The target is a DUF2218 domain-containing protein from Alteromonadaceae.

Target sequence: MSIIEQVASQKQADFIADLQVSGFNPSKMINRLCKHFSHKINAVWNENQGFIEFEMGFCQLDAQGELLVFQCGAKTESELTEITDCMDSHFIRFAKQADESVRPLLMWRVTHTKEGNQND

Starting nanobody binder, numbered sequentially along the chain: QVQLVESGGGLVQAGDSLTLSCAASGRTFSDLNVGWFRQHPGKEREFVASIIKFISAPYYADSVKGRFTISRDDVKNMVYLQMNSLKPEDTAVYYCAAAENGQNLDSAEYYDYWGQGTQVTVSS

Every structure and effect described here is a computed prediction, not a measurement.

## Mutant 1: K53L and G102F

Q: Binder K53, in CDR2, grazes target S38 and N42, while G102, in CDR3, shares a backbone hydrogen bond with target W45. Claim: the K53L/G102F mutant and the starting design are predicted to bind about equally. True or false?

A: False; it is predicted to bind far worse. L53 has no lasting contact. F102 keeps the backbone bond and meets target A43 and V44, but binder I52 and N101 lose their packing on target V44 and W45. The ring may crowd the interface, though either edit could be responsible. The start remains the running best.

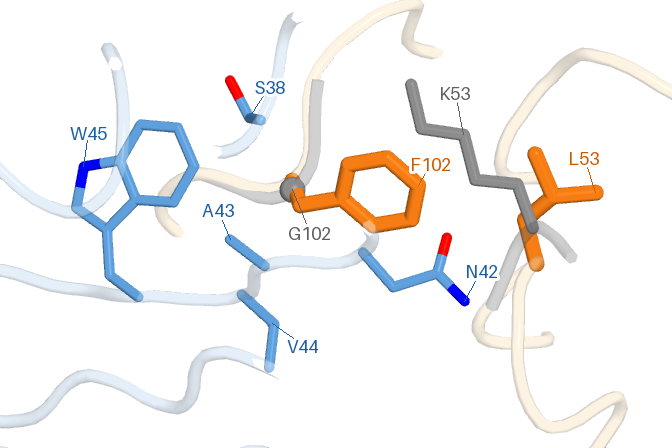
G102F and K53L near target S38, N42, V44 and W45, with old side chains gray, new ones orange and target residues blue. In every panel, a dashed line is a polar contact in that particular model; the discussion ignores those that don't recur across predictions.

## Mutant 2: N33Y and I52L

Q: Binder N33, in CDR1, has no stable partner, and I52, in CDR2, rests against target I3 and V44. Do N33Y and I52L sacrifice predicted binding strength?

A: No, predicted strength improves. Y33 hydrogen bonds to the target backbone at S38, I41 and A43, and to the S38 side chain. L52 lies against target V7, N42 and V44. Tyrosine probably reaches polar groups too distant for asparagine, although the edits' contributions cannot be separated. Both are carried forward.

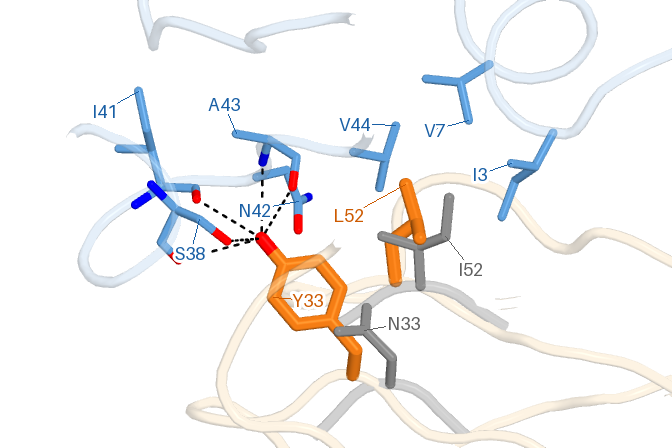
I52L and N33Y with target V7, S38, I41, N42, A43 and V44.

## Mutant 3: A57N

Q: Binder A57, in CDR2, touches target V7. Is the A57N mutant predicted to be the better binder here?

A: Yes, predicted better. N57 lies against target Q10 and hydrogen bonds to it, and binder D62 gains a bond to the backbone of target M1. An amide likely suits this polar end of the target helix better than a methyl group does. A57N joins the running best.

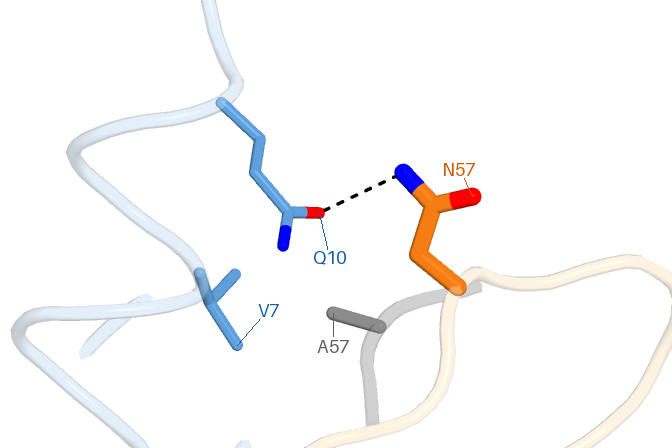
A57N beside target V7 and Q10.

## Mutant 4: Y59P

Q: Binder Y59, in CDR2, covers I3, Q6 and V7 on a target helix. Claim: the Y59P mutant and the running best are predicted to bind about equally. True or false?

A: False; it is predicted to bind far better. P59 touches the same three residues. Nearby, binder L52 gains packing on target V7, and binder F54 and S56 gain hydrogen bonds to target N42 and E53, respectively, while the D62 bond disappears. Compact, rigid proline may let the whole loop sit more snugly. Y59P is kept.

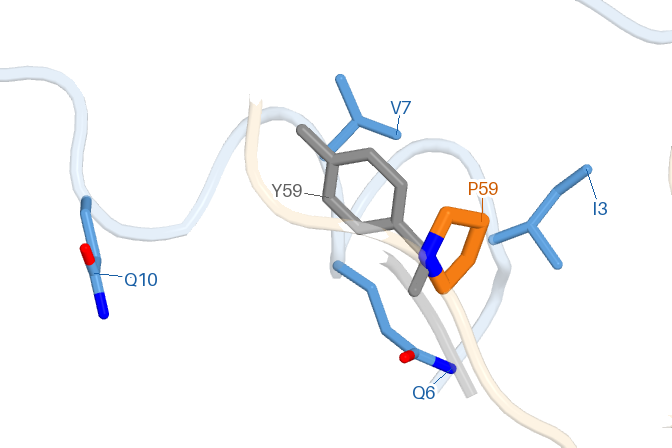
Y59P with target I3, Q6, V7 and Q10.

## Mutant 5: F54K

Q: Binder F54, in CDR2, leans on target I41 and N42, and its backbone hydrogen bonds to N42. Does F54K sacrifice predicted binding strength?

A: No, predicted strength is preserved. K54 gives up the packing but retains the backbone bond, suggesting that the ring adds little. With no clear gain, the edit is not carried forward.

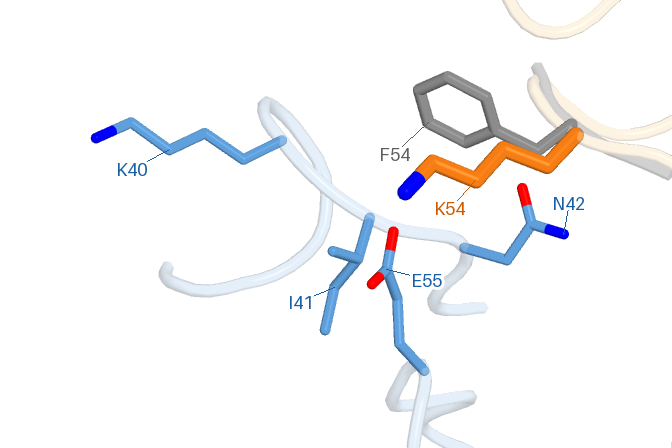
F54K near target K40, I41, N42 and E55.

## Mutant 6: Y33R

Q: Binder Y33 hydrogen bonds to target S38, I41 and A43. Is the Y33R mutant predicted to be the better binder here?

A: No, predicted worse. R33 bonds only to the backbone of target S38, and binder K53 and F54 each lose a hydrogen bond. Flexible arginine apparently cannot replace a hydroxyl held in position by a ring. Y33 stays.

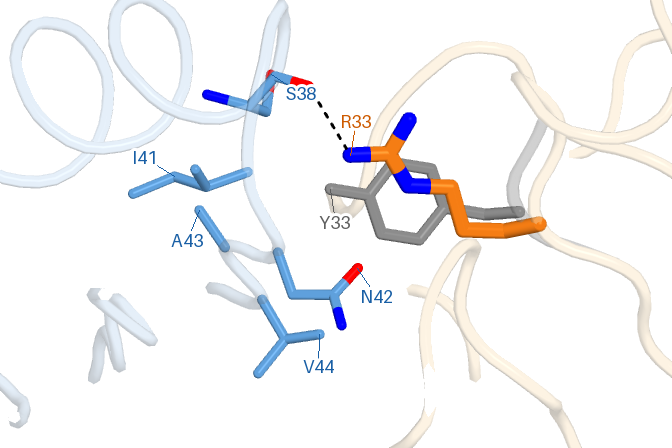
Y33R among target S38, I41 and A43.

## Mutant 7: Y33W and S56N

Q: Binder Y33 bonds to target S38, I41 and A43, and S56, in CDR2, bonds to target E53. Claim: the Y33W/S56N mutant and the running best are predicted to bind about equally. True or false?

A: False; it is predicted to bind worse. W33 only skims target A43 and V44, and N56 just reaches target Q10. Binder K53 also loses its bonds to the backbone of target S38 and H39. Each edit removes a bonding hydroxyl, so either could contribute. Neither is kept.

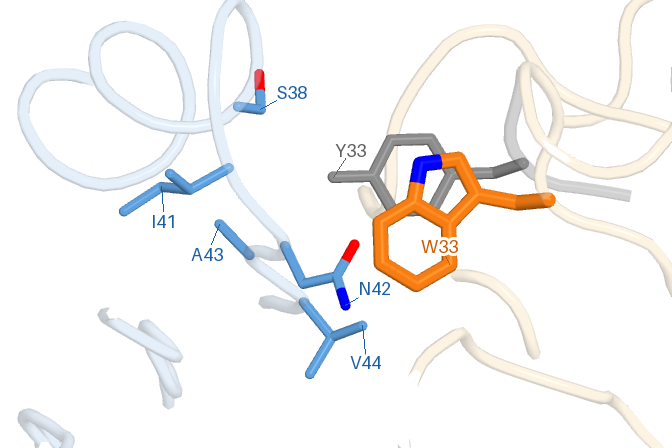
Y33W with target S38, I41, A43 and V44.

## Mutant 8: P59H

Q: Binder P59 sits against target I3, Q6 and V7. Does P59H sacrifice predicted binding strength?

A: Yes, a great deal of predicted strength is lost. H59 keeps target I3 and Q6 but misses V7, and binder F54 and N57 lose their bonds to target N42 and S9. With histidine and tyrosine both far behind, proline's shape or backbone restraint probably helps seat its neighbours. P59 stays.

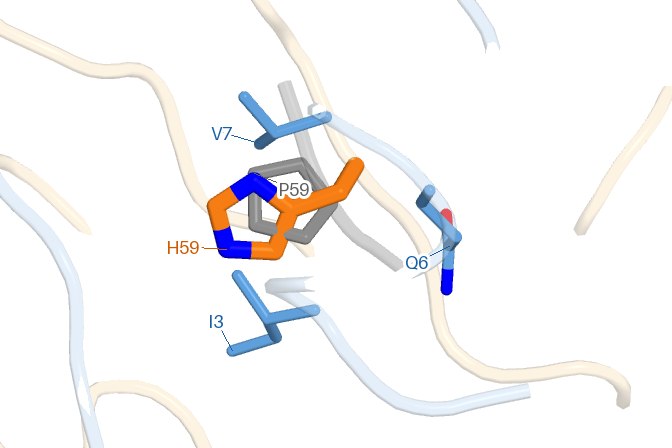
P59H facing target I3, Q6 and V7.

## Mutant 9: G102S and Q103M

Q: In CDR3, the backbone of binder G102 bonds to target S38 and W45, and binder Q103 rests on that tryptophan. Is the G102S/Q103M mutant predicted to be the better binder here?

A: No, predicted far worse. S102 loses both bonds, instead bonding to the backbone of target A43 and touching V44. M103 contacts target W45 and N46, while binder Y33 lets go of target I41 and A43. Even a small side chain at 102 may disturb this network, though Q103M could share the blame. Both are dropped.

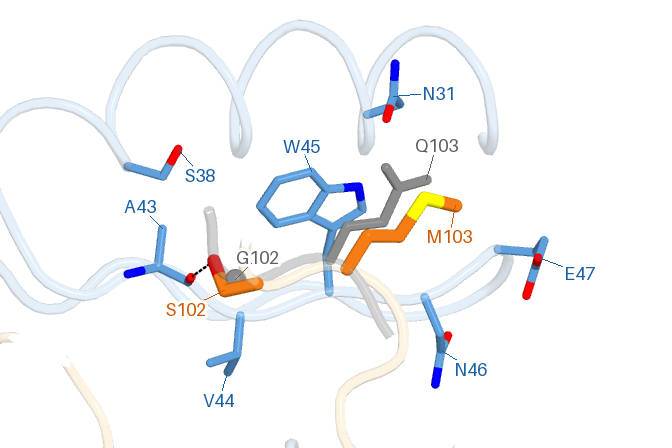
G102S and Q103M near target S38, A43, V44, W45 and N46.

## Mutant 10: F54T and N57Q

Q: Binder F54 contacts target I41 and N42, while binder N57 now bonds to target S9 and touches Q10. Claim: the F54T/N57Q mutant and the running best are predicted to bind about equally. True or false?

A: True, their predicted binding is about equal. T54 keeps the backbone bond to target N42 and adds a side-chain bond to it. Q57 stays against target Q10 without bonding to S9. Both edits may be tolerated, or their effects may cancel. The running best is unchanged.

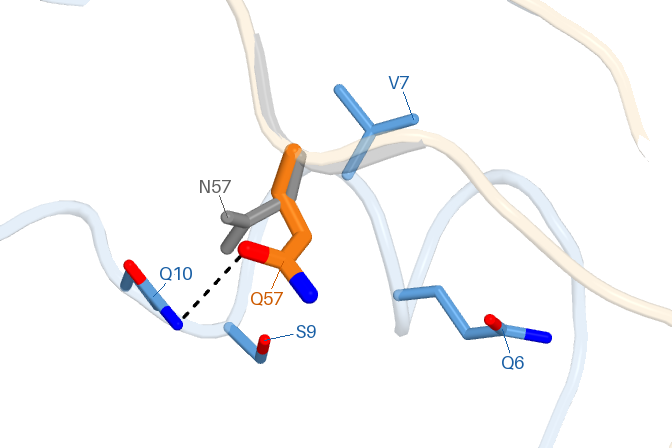
N57Q beside target Q6, V7, S9 and Q10.

## Mutant 11: N104L

Q: Binder N104, in CDR3, pairs its backbone with that of target W45 and lies against target N46. Does N104L sacrifice predicted binding strength?

A: Yes, predicted strength is sacrificed. L104 makes the same contacts, so they do not explain the loss. Possibly a greasy side chain is less suitable beside polar target N46 and E47. N104 stays.

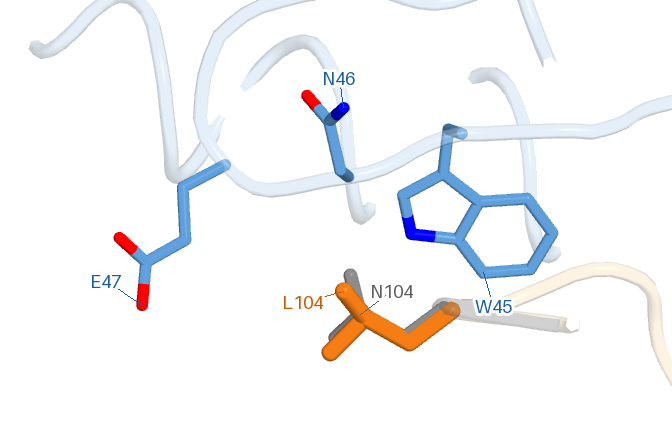
N104L alongside target W45, N46 and E47.

## Mutant 12: G102W

Q: Binder G102 uses its backbone to bond to target S38 and W45. Is the G102W mutant predicted to be the better binder here?

A: No, predicted far worse. W102 spreads across target N42 through W45, but both bonds vanish and the binder shifts on the target. Binder Y33 loses its bonds to the target backbone too. This single edit suggests that the original arrangement has no room for such bulk. G102 stays.

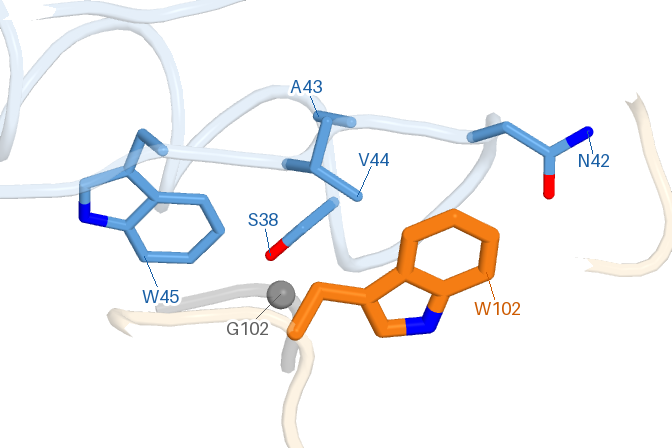
G102W with target S38, N42, A43, V44 and W45.

## Mutant 13: N57I

Q: Binder N57 bonds to target S9 and rests on Q10. Claim: the N57I mutant and the running best are predicted to bind about equally. True or false?

A: False; it is predicted to bind worse. I57 touches target Q10 and bonds to it through the binder backbone, but loses target S9. The Q57 mutant also lacks that bond and holds level, so polarity may matter more than any one bond, which would fit alanine's weaker showing too. N57 stays.

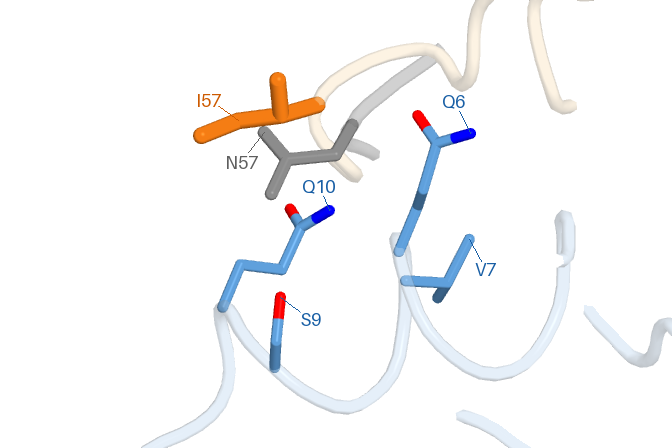
N57I near target Q6, V7, S9 and Q10.

## Mutant 14: L105R

Q: Binder L105, in CDR3, makes only glancing contact with target I3 and V44. Does L105R sacrifice predicted binding strength?

A: Yes, predicted strength falls. R105 packs against target I3, but binder Y33 loses its bond to the backbone of target S38, and binder K53 and F54 lose theirs to target N42. A long, charged side chain beside nonpolar residues may unsettle the fit. The edit is dropped.

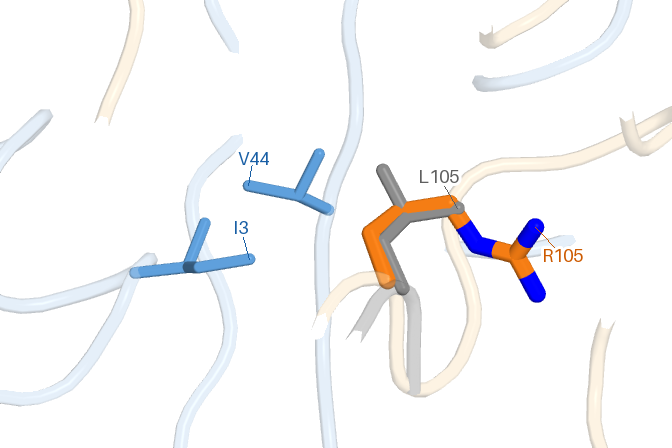
L105R with target I3 and V44.

## Mutant 15: Y33Q and G102K

Q: Binder Y33 bonds to target S38, I41 and A43, and binder G102 to target S38 and W45. Is the Y33Q/G102K mutant predicted to be the better binder here?

A: No, predicted far worse. The binder changes position, and Q33 finds no lasting partner. K102 bonds to target N42 and touches A43 and V44 in place of glycine's bonds. Lost reach at 33 and added bulk at 102 may both contribute. Neither edit is kept.

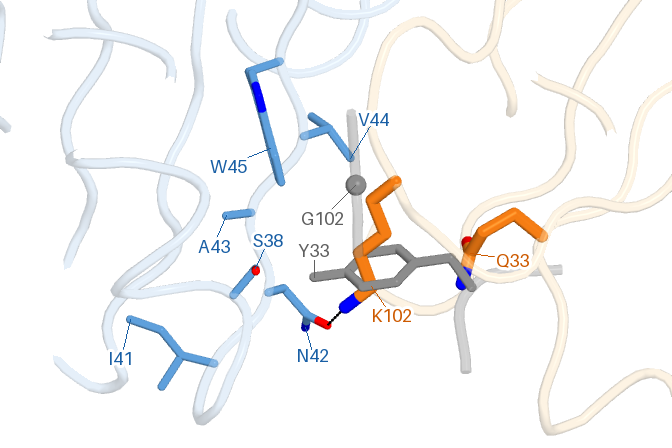
G102K and Y33Q among target S38, I41, N42, A43, V44 and W45.

## Mutant 16: L52I and F54Y

Q: Binder L52 contacts target V7, N42 and V44, and binder F54 contacts target I41 and N42. Claim: the L52I/F54Y mutant and the running best are predicted to bind about equally. True or false?

A: False; it is predicted to bind worse. Both new side chains pack only against target N42, and the backbone bond at 54 survives. Since 54 tolerates other replacements, isoleucine's different branching and its loss of target V7 and V44 are the likelier cause, though not an isolated one. Both edits are dropped.

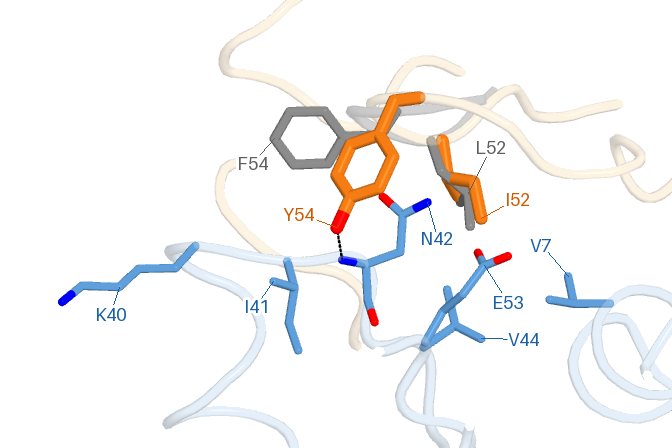
L52I and F54Y near target V7, I41, N42 and V44.

## Mutant 17: L105S

Q: Binder L105 lightly brushes target I3 and V44. Does L105S sacrifice predicted binding strength?

A: Yes, predicted strength drops sharply. S105 grazes only target V44, and binder N57 loses its bond to target S9. These small changes hardly explain so large a loss. As arginine also falls short, leucine may provide nonpolar cover or support the shape of CDR3. L105 stays.

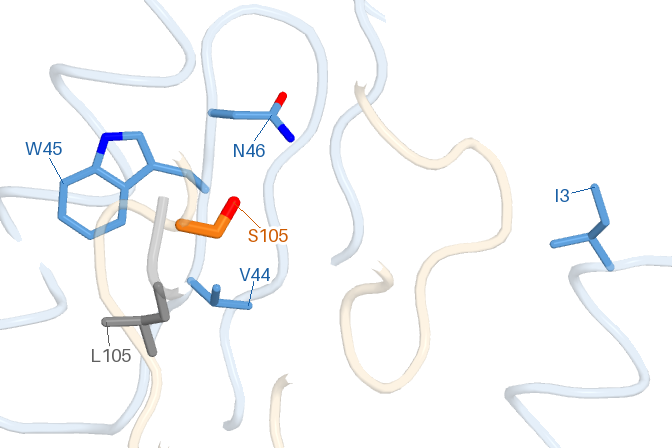
L105S beside target I3, V44, W45 and N46.

## Mutant 18: F54H

Q: Binder F54 lies on target I41 and N42, with its backbone bonded to N42. Is the F54H mutant predicted to be the better binder here?

A: No, predicted comparable. H54 retains those contacts and adds a bond to the backbone of target K40, while binder S56 loses its bond to target E53. Side-chain identity again seems to matter little at 54. The running best stands.

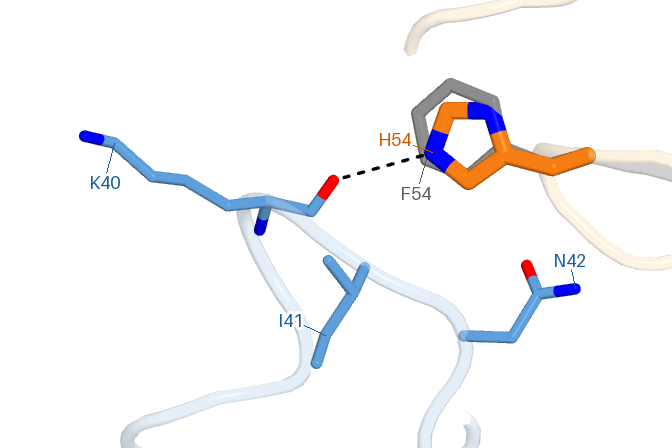
F54H with target K40, I41 and N42.

## What this target wants

The best design overall is mutant 4, carrying N33Y, I52L, A57N and Y59P. It is predicted to bind far better than the start, and its interface is modelled with confidence.

Final sequence: QVQLVESGGGLVQAGDSLTLSCAASGRTFSDLYVGWFRQHPGKEREFVASILKFISNPPYADSVKGRFTISRDDVKNMVYLQMNSLKPEDTAVYYCAAAENGQNLDSAEYYDYWGQGTQVTVSS

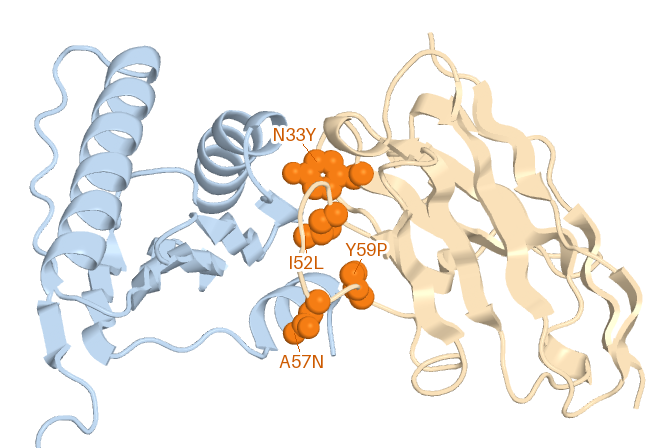
The final complex, with the target pale blue, the binder pale orange and side chains that differ from the start as orange spheres.

The predictions favor a binder that hydrogen bonds along the target from S38 to W45, largely to its backbone. Tyrosine at binder 33 reaches target S38, I41 and A43, while the backbones of binder G102 and N104 pair with target W45. Glycine appears especially important at 102, since every mutant replacing it fares far worse, even when it adds packing.

Against the target's first helix, the predictions favor proline at binder 59 and a polar amide at 57. They also lean toward leucine at 52, bridging target V7 and V44, though that evidence comes from paired edits. In CDR3, they prefer asparagine to leucine at 104, and nonpolar leucine at 105 despite its faint contacts. Binder 54 is the most forgiving position tried, with lysine and histidine both matching phenylalanine and keeping the backbone bond to target N42.

The predictions argue against adding a side chain at binder 102, replacing tyrosine at 33, or placing an aromatic ring at 59, a nonpolar residue at 57 or 104, or a polar or charged one at 105.